Substitutions in a minibinder against a Roseibium cupin domain-containing protein

Target sequence, possibly one domain of the full protein: MVCNHIRLLAAVAVLSIPGLPALTSPSFAADVSISPVAKPKSPAAPVVAKPKPVASEEKAADAPAETPYKKVVDVFTGDSTIAGEKVVFPAKDPGIKSLIVTMEPGEKTAWHQHGTPLYAYILEGDLTVTYEGIGERHYKPGDGFLEAMHVTHQGHNTGTTPVRILAVFLTGDGHKPTIPEKAPSGSQ

Starting binder, 65 residues: LKPLSEEEKEEFRHFMFTLQQFLIFGLSEEEQAEFYADMSPESQKTFRKYAANAEEYYARFKLSQ

Modelled complex:
Amino acid sequence: MVCNHIRLLAAVAVLSIPGLPALTSPSFAADVSISPVAKPKSPAAPVVAKPKPVASEEKAADAPAETPYKKVVDVFTGDSTIAGEKVVFPAKDPGIKSLIVTMEPGEKTAWHQHGTPLYAYILEGDLTVTYEGIGERHYKPGDGFLEAMHVTHQGHNTGTTPVRILAVFLTGDGHKPTIPEKAPSGSQ
Amino acid sequence: LKPLSEEEKEEFRHFMFTLQQFLIFGLSEEEQAEFYADMSPESQKTFRKYAANAEEYYARFKLSQ
């Protein structure tokens, strides 16, 4: 099987939904496919992101540079989504699905929800997410957050460089991790 | 050249995003069919529209970027 993207995409279109044609365009298949990642290539470069907050605040008042916590950066602590939803970890068949999402400048996701908790960490670029009934939030490299679950939202790379997001789904309980939704009324 | 309208771009994103979920989460044929069956009738109709001519719509989508 020579071109796995194309074959996989065609299998999805043909096998899942009767009557649909095979999808054979190489560029479309590549755009839809998940690169299994040749991850290794920018391994370290993007350590990006985080300057160490220096002692961030003097919780360690007077502590000089010798405190061991200068090598530890607190990124996120919480149990609620950015929309205020209390997160409950899956109990049945718990697991993790982790992936890196790349969005080119101007690119948008579909409007969607998440049936399982999603922890997101911005590796690169500036991400805008619009939340139905709430408005826009802007995320920068080094930001970690629990993404909205039952509030419909859309990601958009409003910057001029690629956005890269580490997405960590906490799977289980038979829920769908991502649920495509119709665009809200009046959305742009 | 015939770019997609804003409404068509949203619908095509929905279509592509749905296919990506099948791939990302490794859905079996049966799971994909169940995912599709759980979609609203409106979403199913939109999905079929774009699947029937996906390569043409994709070319037009790229022109609209």

The site combined the target's strands with a largely hydrophobic loop near its N-terminus. From the binder's first helix, F17 lay against target A110, H112, T178 and P180, and F25 against target K97, F169 and P177. The second and third helices offered D38 and E42 to target K176 and K182, while all four helices touched the stretch from target L8 to V32.

None of these binders was made or assayed, so every structure and outcome is a prediction. Each variant was built on, and compared with, the best design up to that point, called the template.

L23Y+D38Q+E55T ranked far worse than the starting design. In the first helix, L23 had rested on target L8 and V32, whereas the tyrosine met target P36 in a shifted pose. D38Q reduced the salt bridge with target K176 to a hydrogen bond, and E55T, in the fourth helix, lost hydrogen bonds to the backbone of target T24 and S25. Any of these changes could have contributed.

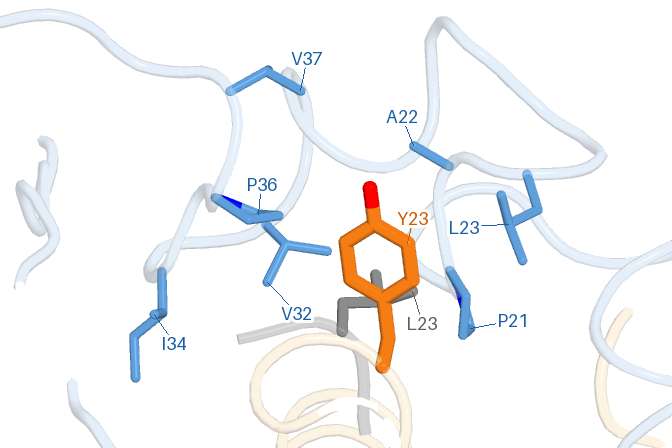
L23Y with target V32, I34 and P36, showing the old side chain in gray, the new one in orange and target residues in blue. In every panel, a dashed line is a polar contact in that particular model; a bond that most other predictions lack is treated as absent in the text.

E10F+E42H+E55N came out far behind in the prediction, with no reliable placement on the target. Binder E10 had only grazed target W111, Q154 and nearby residues, but E42 had paired with target K182 and E55 had bonded to the loop backbone. Losing those carboxylates may have been the cost.

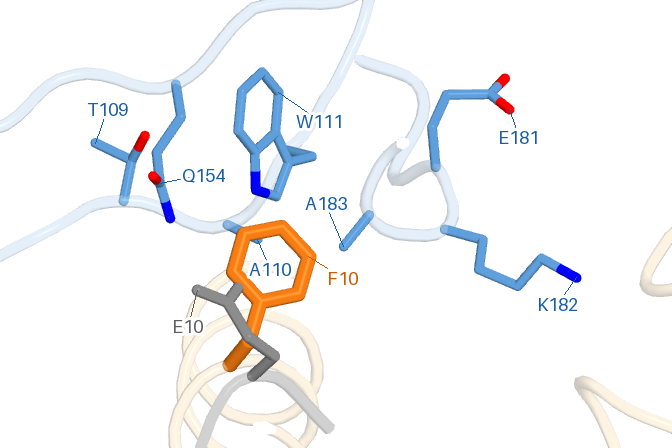
E10F, overlaid on the template's pose, with target W111, Q154 and A183.

F15Y+F17V+A52Q was far inferior by the score, and its binding mode was uncertain. Valine was probably too short to fill the space F17 had occupied among target A110, H112, T178 and P180. The other substitutions added polar groups where the binder had met target F28 and brushed L20 and P21, so the blame could be shared.

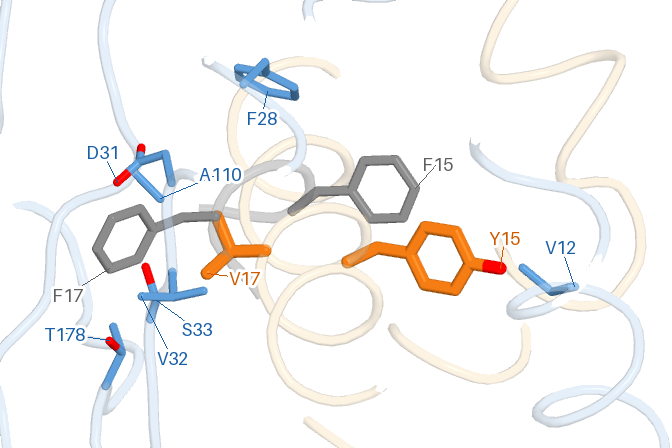
F17V and F15Y with target F28, A110 and T178.

Q20F+E29Y+E55Y ranked far worse and gave no dependable complex. Binder Q20 had hydrogen-bonded to the backbone of target D31, which a phenylalanine side chain cannot do. Bulky rings also replaced E29, beside target L15, and E55, beside target S25, and may not have fitted.

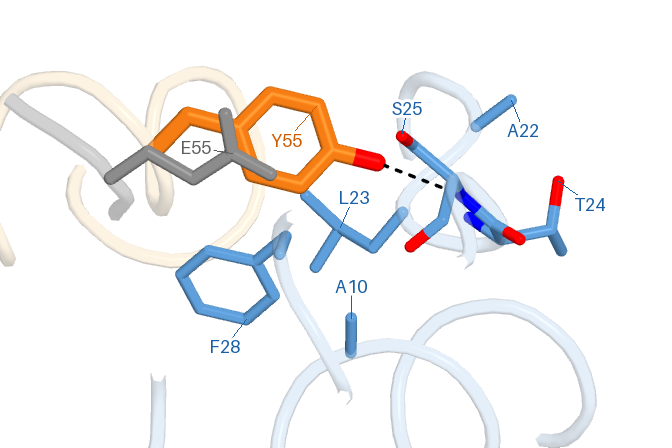
E55Y with target T24, S25 and F28.

Q32A+A51F+E55Y fell far behind in the prediction. Alanine removed the second helix's hydrogen bond to target S16. The binder moved, with position 51 leaving target L20 for H5 and L9, and Y55 settling on target V12. Binder F15 and L19 both lost target F28, suggesting that the new aromatic contacts came at the expense of existing packing.

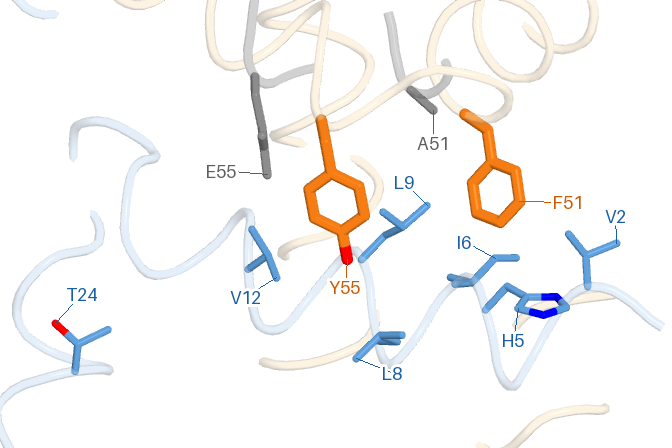
E55Y and A51F with target H5, L9 and V12.

By the score, F17L+A33T+F35L was far inferior. Binder A33 had scarcely reached target S16, but F17 and F35 had both pressed on target P180, with F35 also against K176. The variant could not be placed reliably. Leucine preserved hydrophobicity, so the size and flat faces of the rings may have mattered.

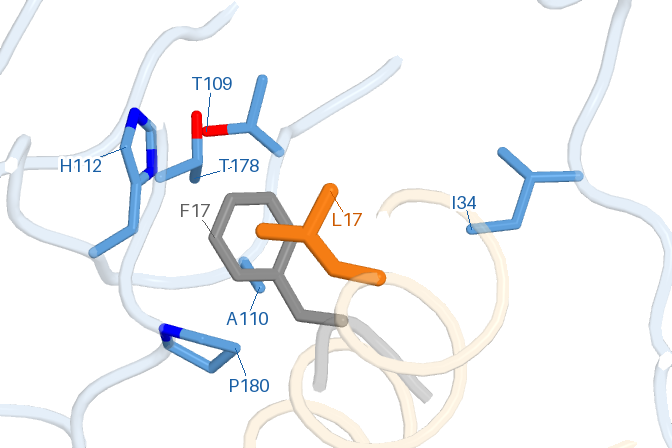
F17L with target A110, H112, T178 and P180.

F35Y+F47M+A54E ranked far worse, and its contacts were unresolved. Binder A54 had sat against target L23 and F28, a poor setting for a charge. F47M took a ring away from target I17 and L20, and F35Y added a hydroxyl to the ring beside target K176 and P180. Each could have disturbed nonpolar packing.

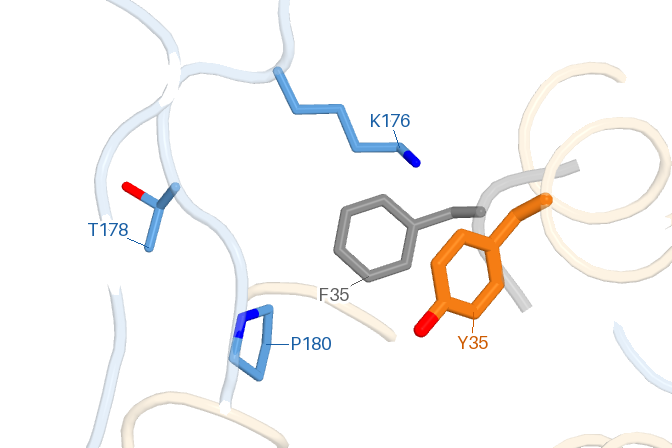
F35Y, superimposed on the template's pose, with target K176, T178 and P180.

The prediction put E10F+L23W+A33E far behind, without a trustworthy pose. Tryptophan may have been too large where binder L23 had met target L8 and V32. Binder E10 and A33 had made only glancing contacts, though their substitutions could not be ruled out as causes.

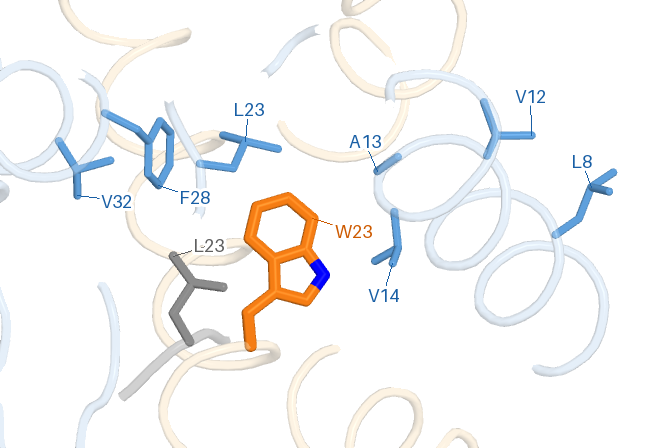
L23W with target L8, V12 and V32.

H14F+F22W+S43E came out ahead in the prediction and became the template. In the first helix, F14 kept the histidine's contacts with target P180 and E181, plausibly giving the proline a more hydrophobic partner. Position 22 moved from target V12 to I17. In the third helix, where serine had made no lasting contact, E43 hydrogen-bonded to the backbone of target K182, despite the like charge of target E181 nearby. The gain could not be assigned to one substitution.

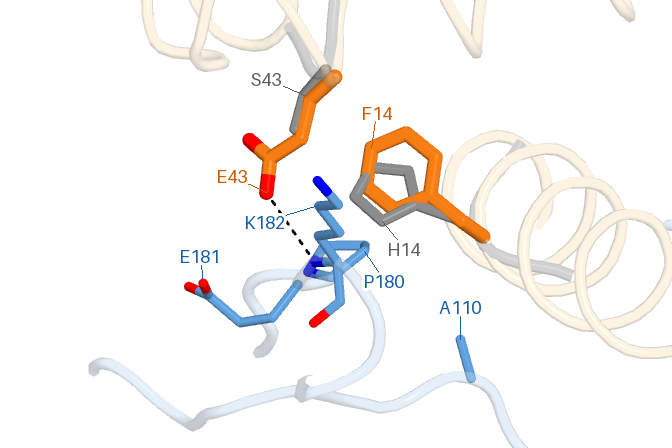
H14F and S43E with target P180, E181 and K182.

Against this template, E29H+D38Y+F47Y ranked far worse and had no well-defined pose. D38Y removed the charge that paired with target K176, a plausible cause. Binder E29 had also lain against target S16, and F47 against target L20, a nonpolar partner with little to offer a hydroxyl.

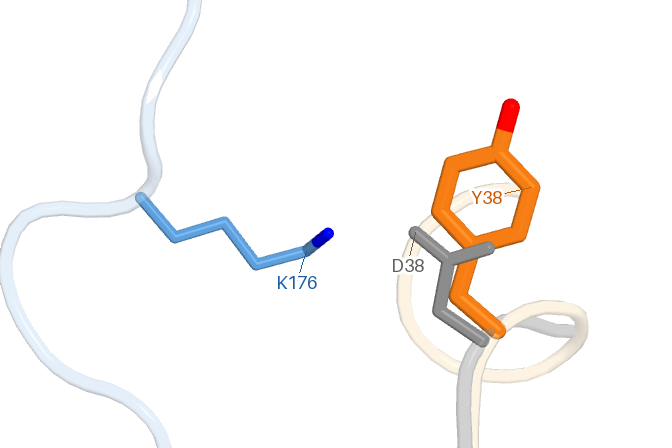
D38Y, overlaid on the template's pose, with target K176.

F14Q+E29G+A52E proved far inferior by the score. Binder Q14 still touched target P180, reached A110 and bonded to the backbone of E181, but binder F17 lost target P180 and binder E10 lost a hydrogen bond to target Q154. E52 gained packing on target P21, while G29 gave up target S16 and may have loosened the second helix. The new contacts apparently did not repay the losses.

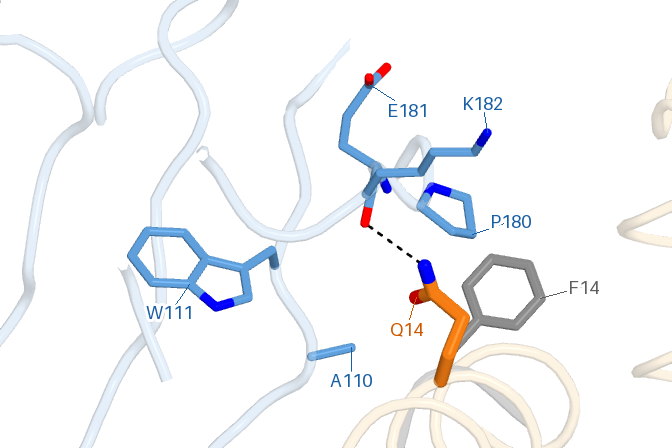
F14Q with target A110, P180 and E181.

Q20R+A33V+A52L came out far behind in the prediction. Binder Q20 had rested on target V32, an unpromising neighbor for charged arginine. The alanines had skimmed target S16, I17 and P21, where larger side chains might crowd the loop, but there was no reliable complex to confirm this.

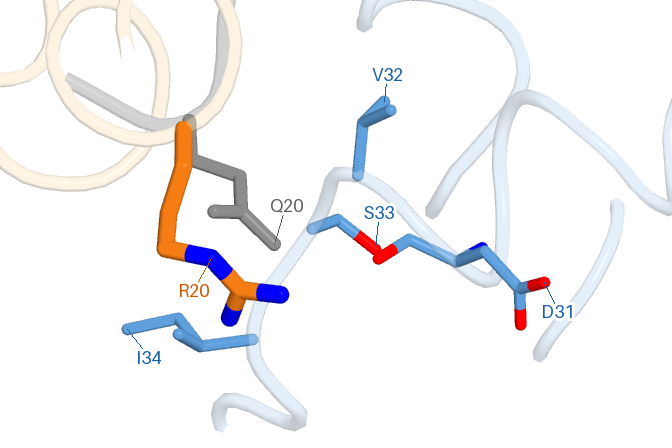
Q20R, superimposed on the template's pose, with target D31, V32 and I34.

M16S+D38W+A52I ranked far worse, leaving the binder's position uncertain. Serine offered little to replace the packing of binder M16 on target F28 and V32, and tryptophan could not keep the salt bridge to target K176. Isoleucine added bulk at a position that had only grazed target P21.

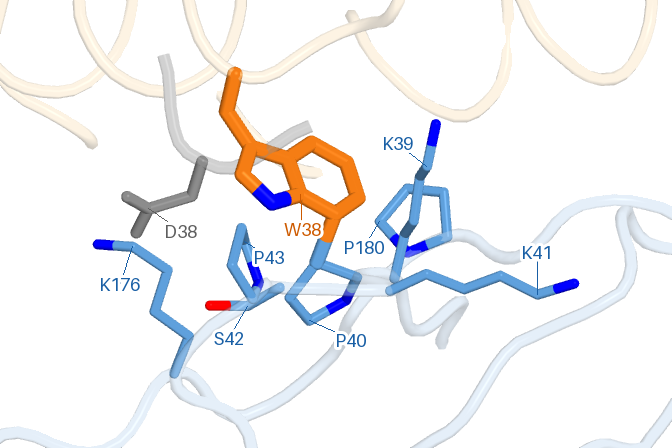
D38W with target K176 and P180.

L27Y+A54P+K62L was superior by the score and was carried forward as the template. In the loop after the first helix, Y27 lightly touched target K176 and P177, where leucine had made no stable contact. In the fourth helix, A54P traded packing on target F28 for a slight touch on target L23, and binder E55 lost its packing on target S25. Position 62 had no steady partner before or after. These contacts did not explain the gain.

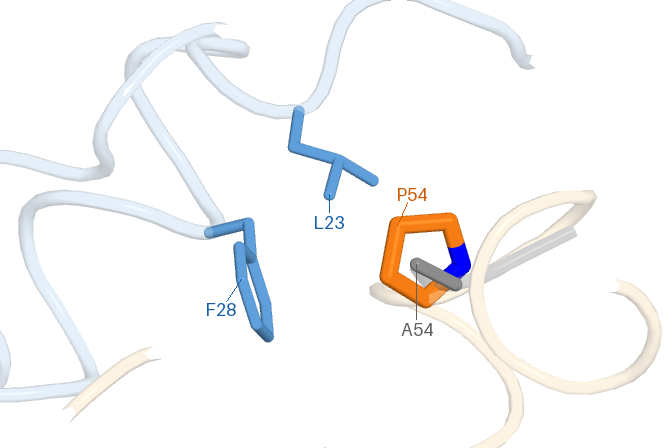
A54P with target L23 and F28.

E10D+L23D+E42D came out about level in the prediction and was not kept. Binder D10 stayed against target A183 but hydrogen-bonded to target Q188 in place of Q154. D42 formed a salt bridge with target K182, which E42 no longer made in this template. Binder position 23 had only marginal contacts by then, perhaps explaining why it tolerated a charge, although opposing effects may also have cancelled.

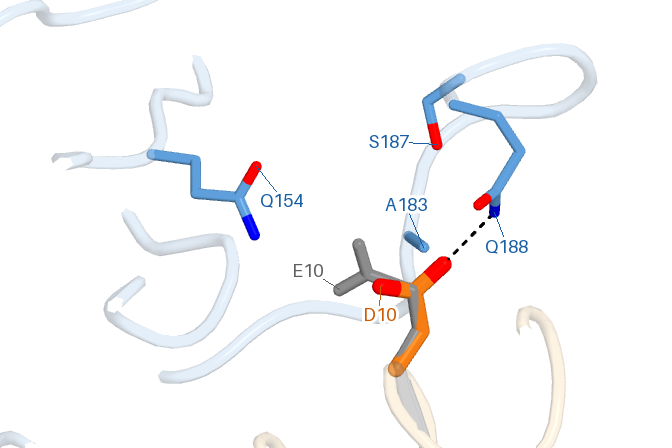
E10D, with the old binder laid onto the new pose, and target Q154, A183 and Q188.

F35L+Y36R+E43S ranked worse than the template, and the pose shifted. Binder L35 kept target K176 but lost P180, R36 gave up the tyrosine's packing on target I17, and S43 lost the hydrogen bond to the backbone of target K182. Contacts gained by binder Y58 with target S27 and D31 apparently did not compensate.

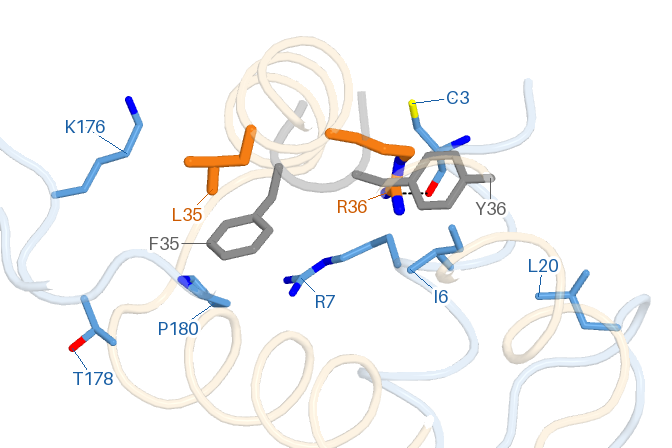
F35L and Y36R with target L20, K176 and P180.

The best design overall carried H14F+F22W+S43E and L27Y+A54P+K62L. It ranked far better than the start, and its interface was predicted with confidence.

Final sequence: LKPLSEEEKEEFRFFMFTLQQWLIFGYSEEEQAEFYADMSPEEQKTFRKYAANPEEYYARFLLSQ

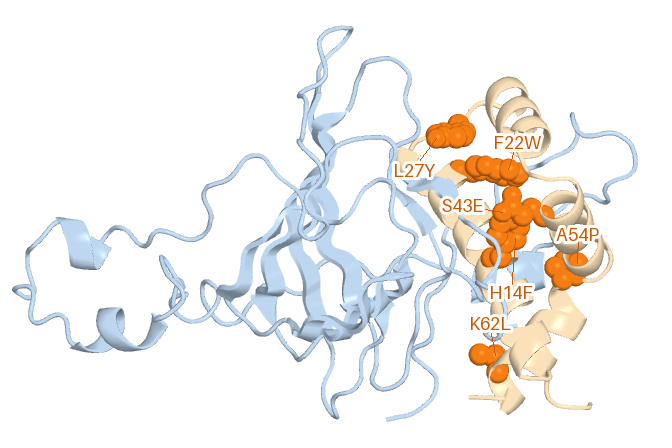
The final complex, with the target in pale blue, the binder in pale orange and side chains that differ from the start as orange spheres.

The predictions favored a binder that gathered aromatic rings around target P180. Binder F14, F17 and F35 all packed there, with F17 extending to target T109, A110, H112 and T178. Every variant that replaced one of these phenylalanines fell behind, though always alongside other substitutions. Further along the first helix, Q21 hydrogen-bonded to target T178, I24 lay on target I34 and L99, and F25 covered target K97, F169 and P177. These suggested a polar side chain followed by two hydrophobic ones, but they were never varied.

Around that center, the predictions favored acidic binder residues: D38 for target K176, E43 for the backbone of target K182, and glutamate or aspartate at position 10 for target Q154 or Q188. Binder Y36 and F47 supplied rings for target I17 and L20. Binder W22, Y27, P54 and L62 belonged to the best design without a clear interface role. The predictions disfavored combinations that shrank the central rings or made them more polar, removed the charge at position 38, or added bulk at positions 33 and 52 beside the target loop. Variants replacing binder E55 also fared badly, although its starting contacts did not persist in the best design.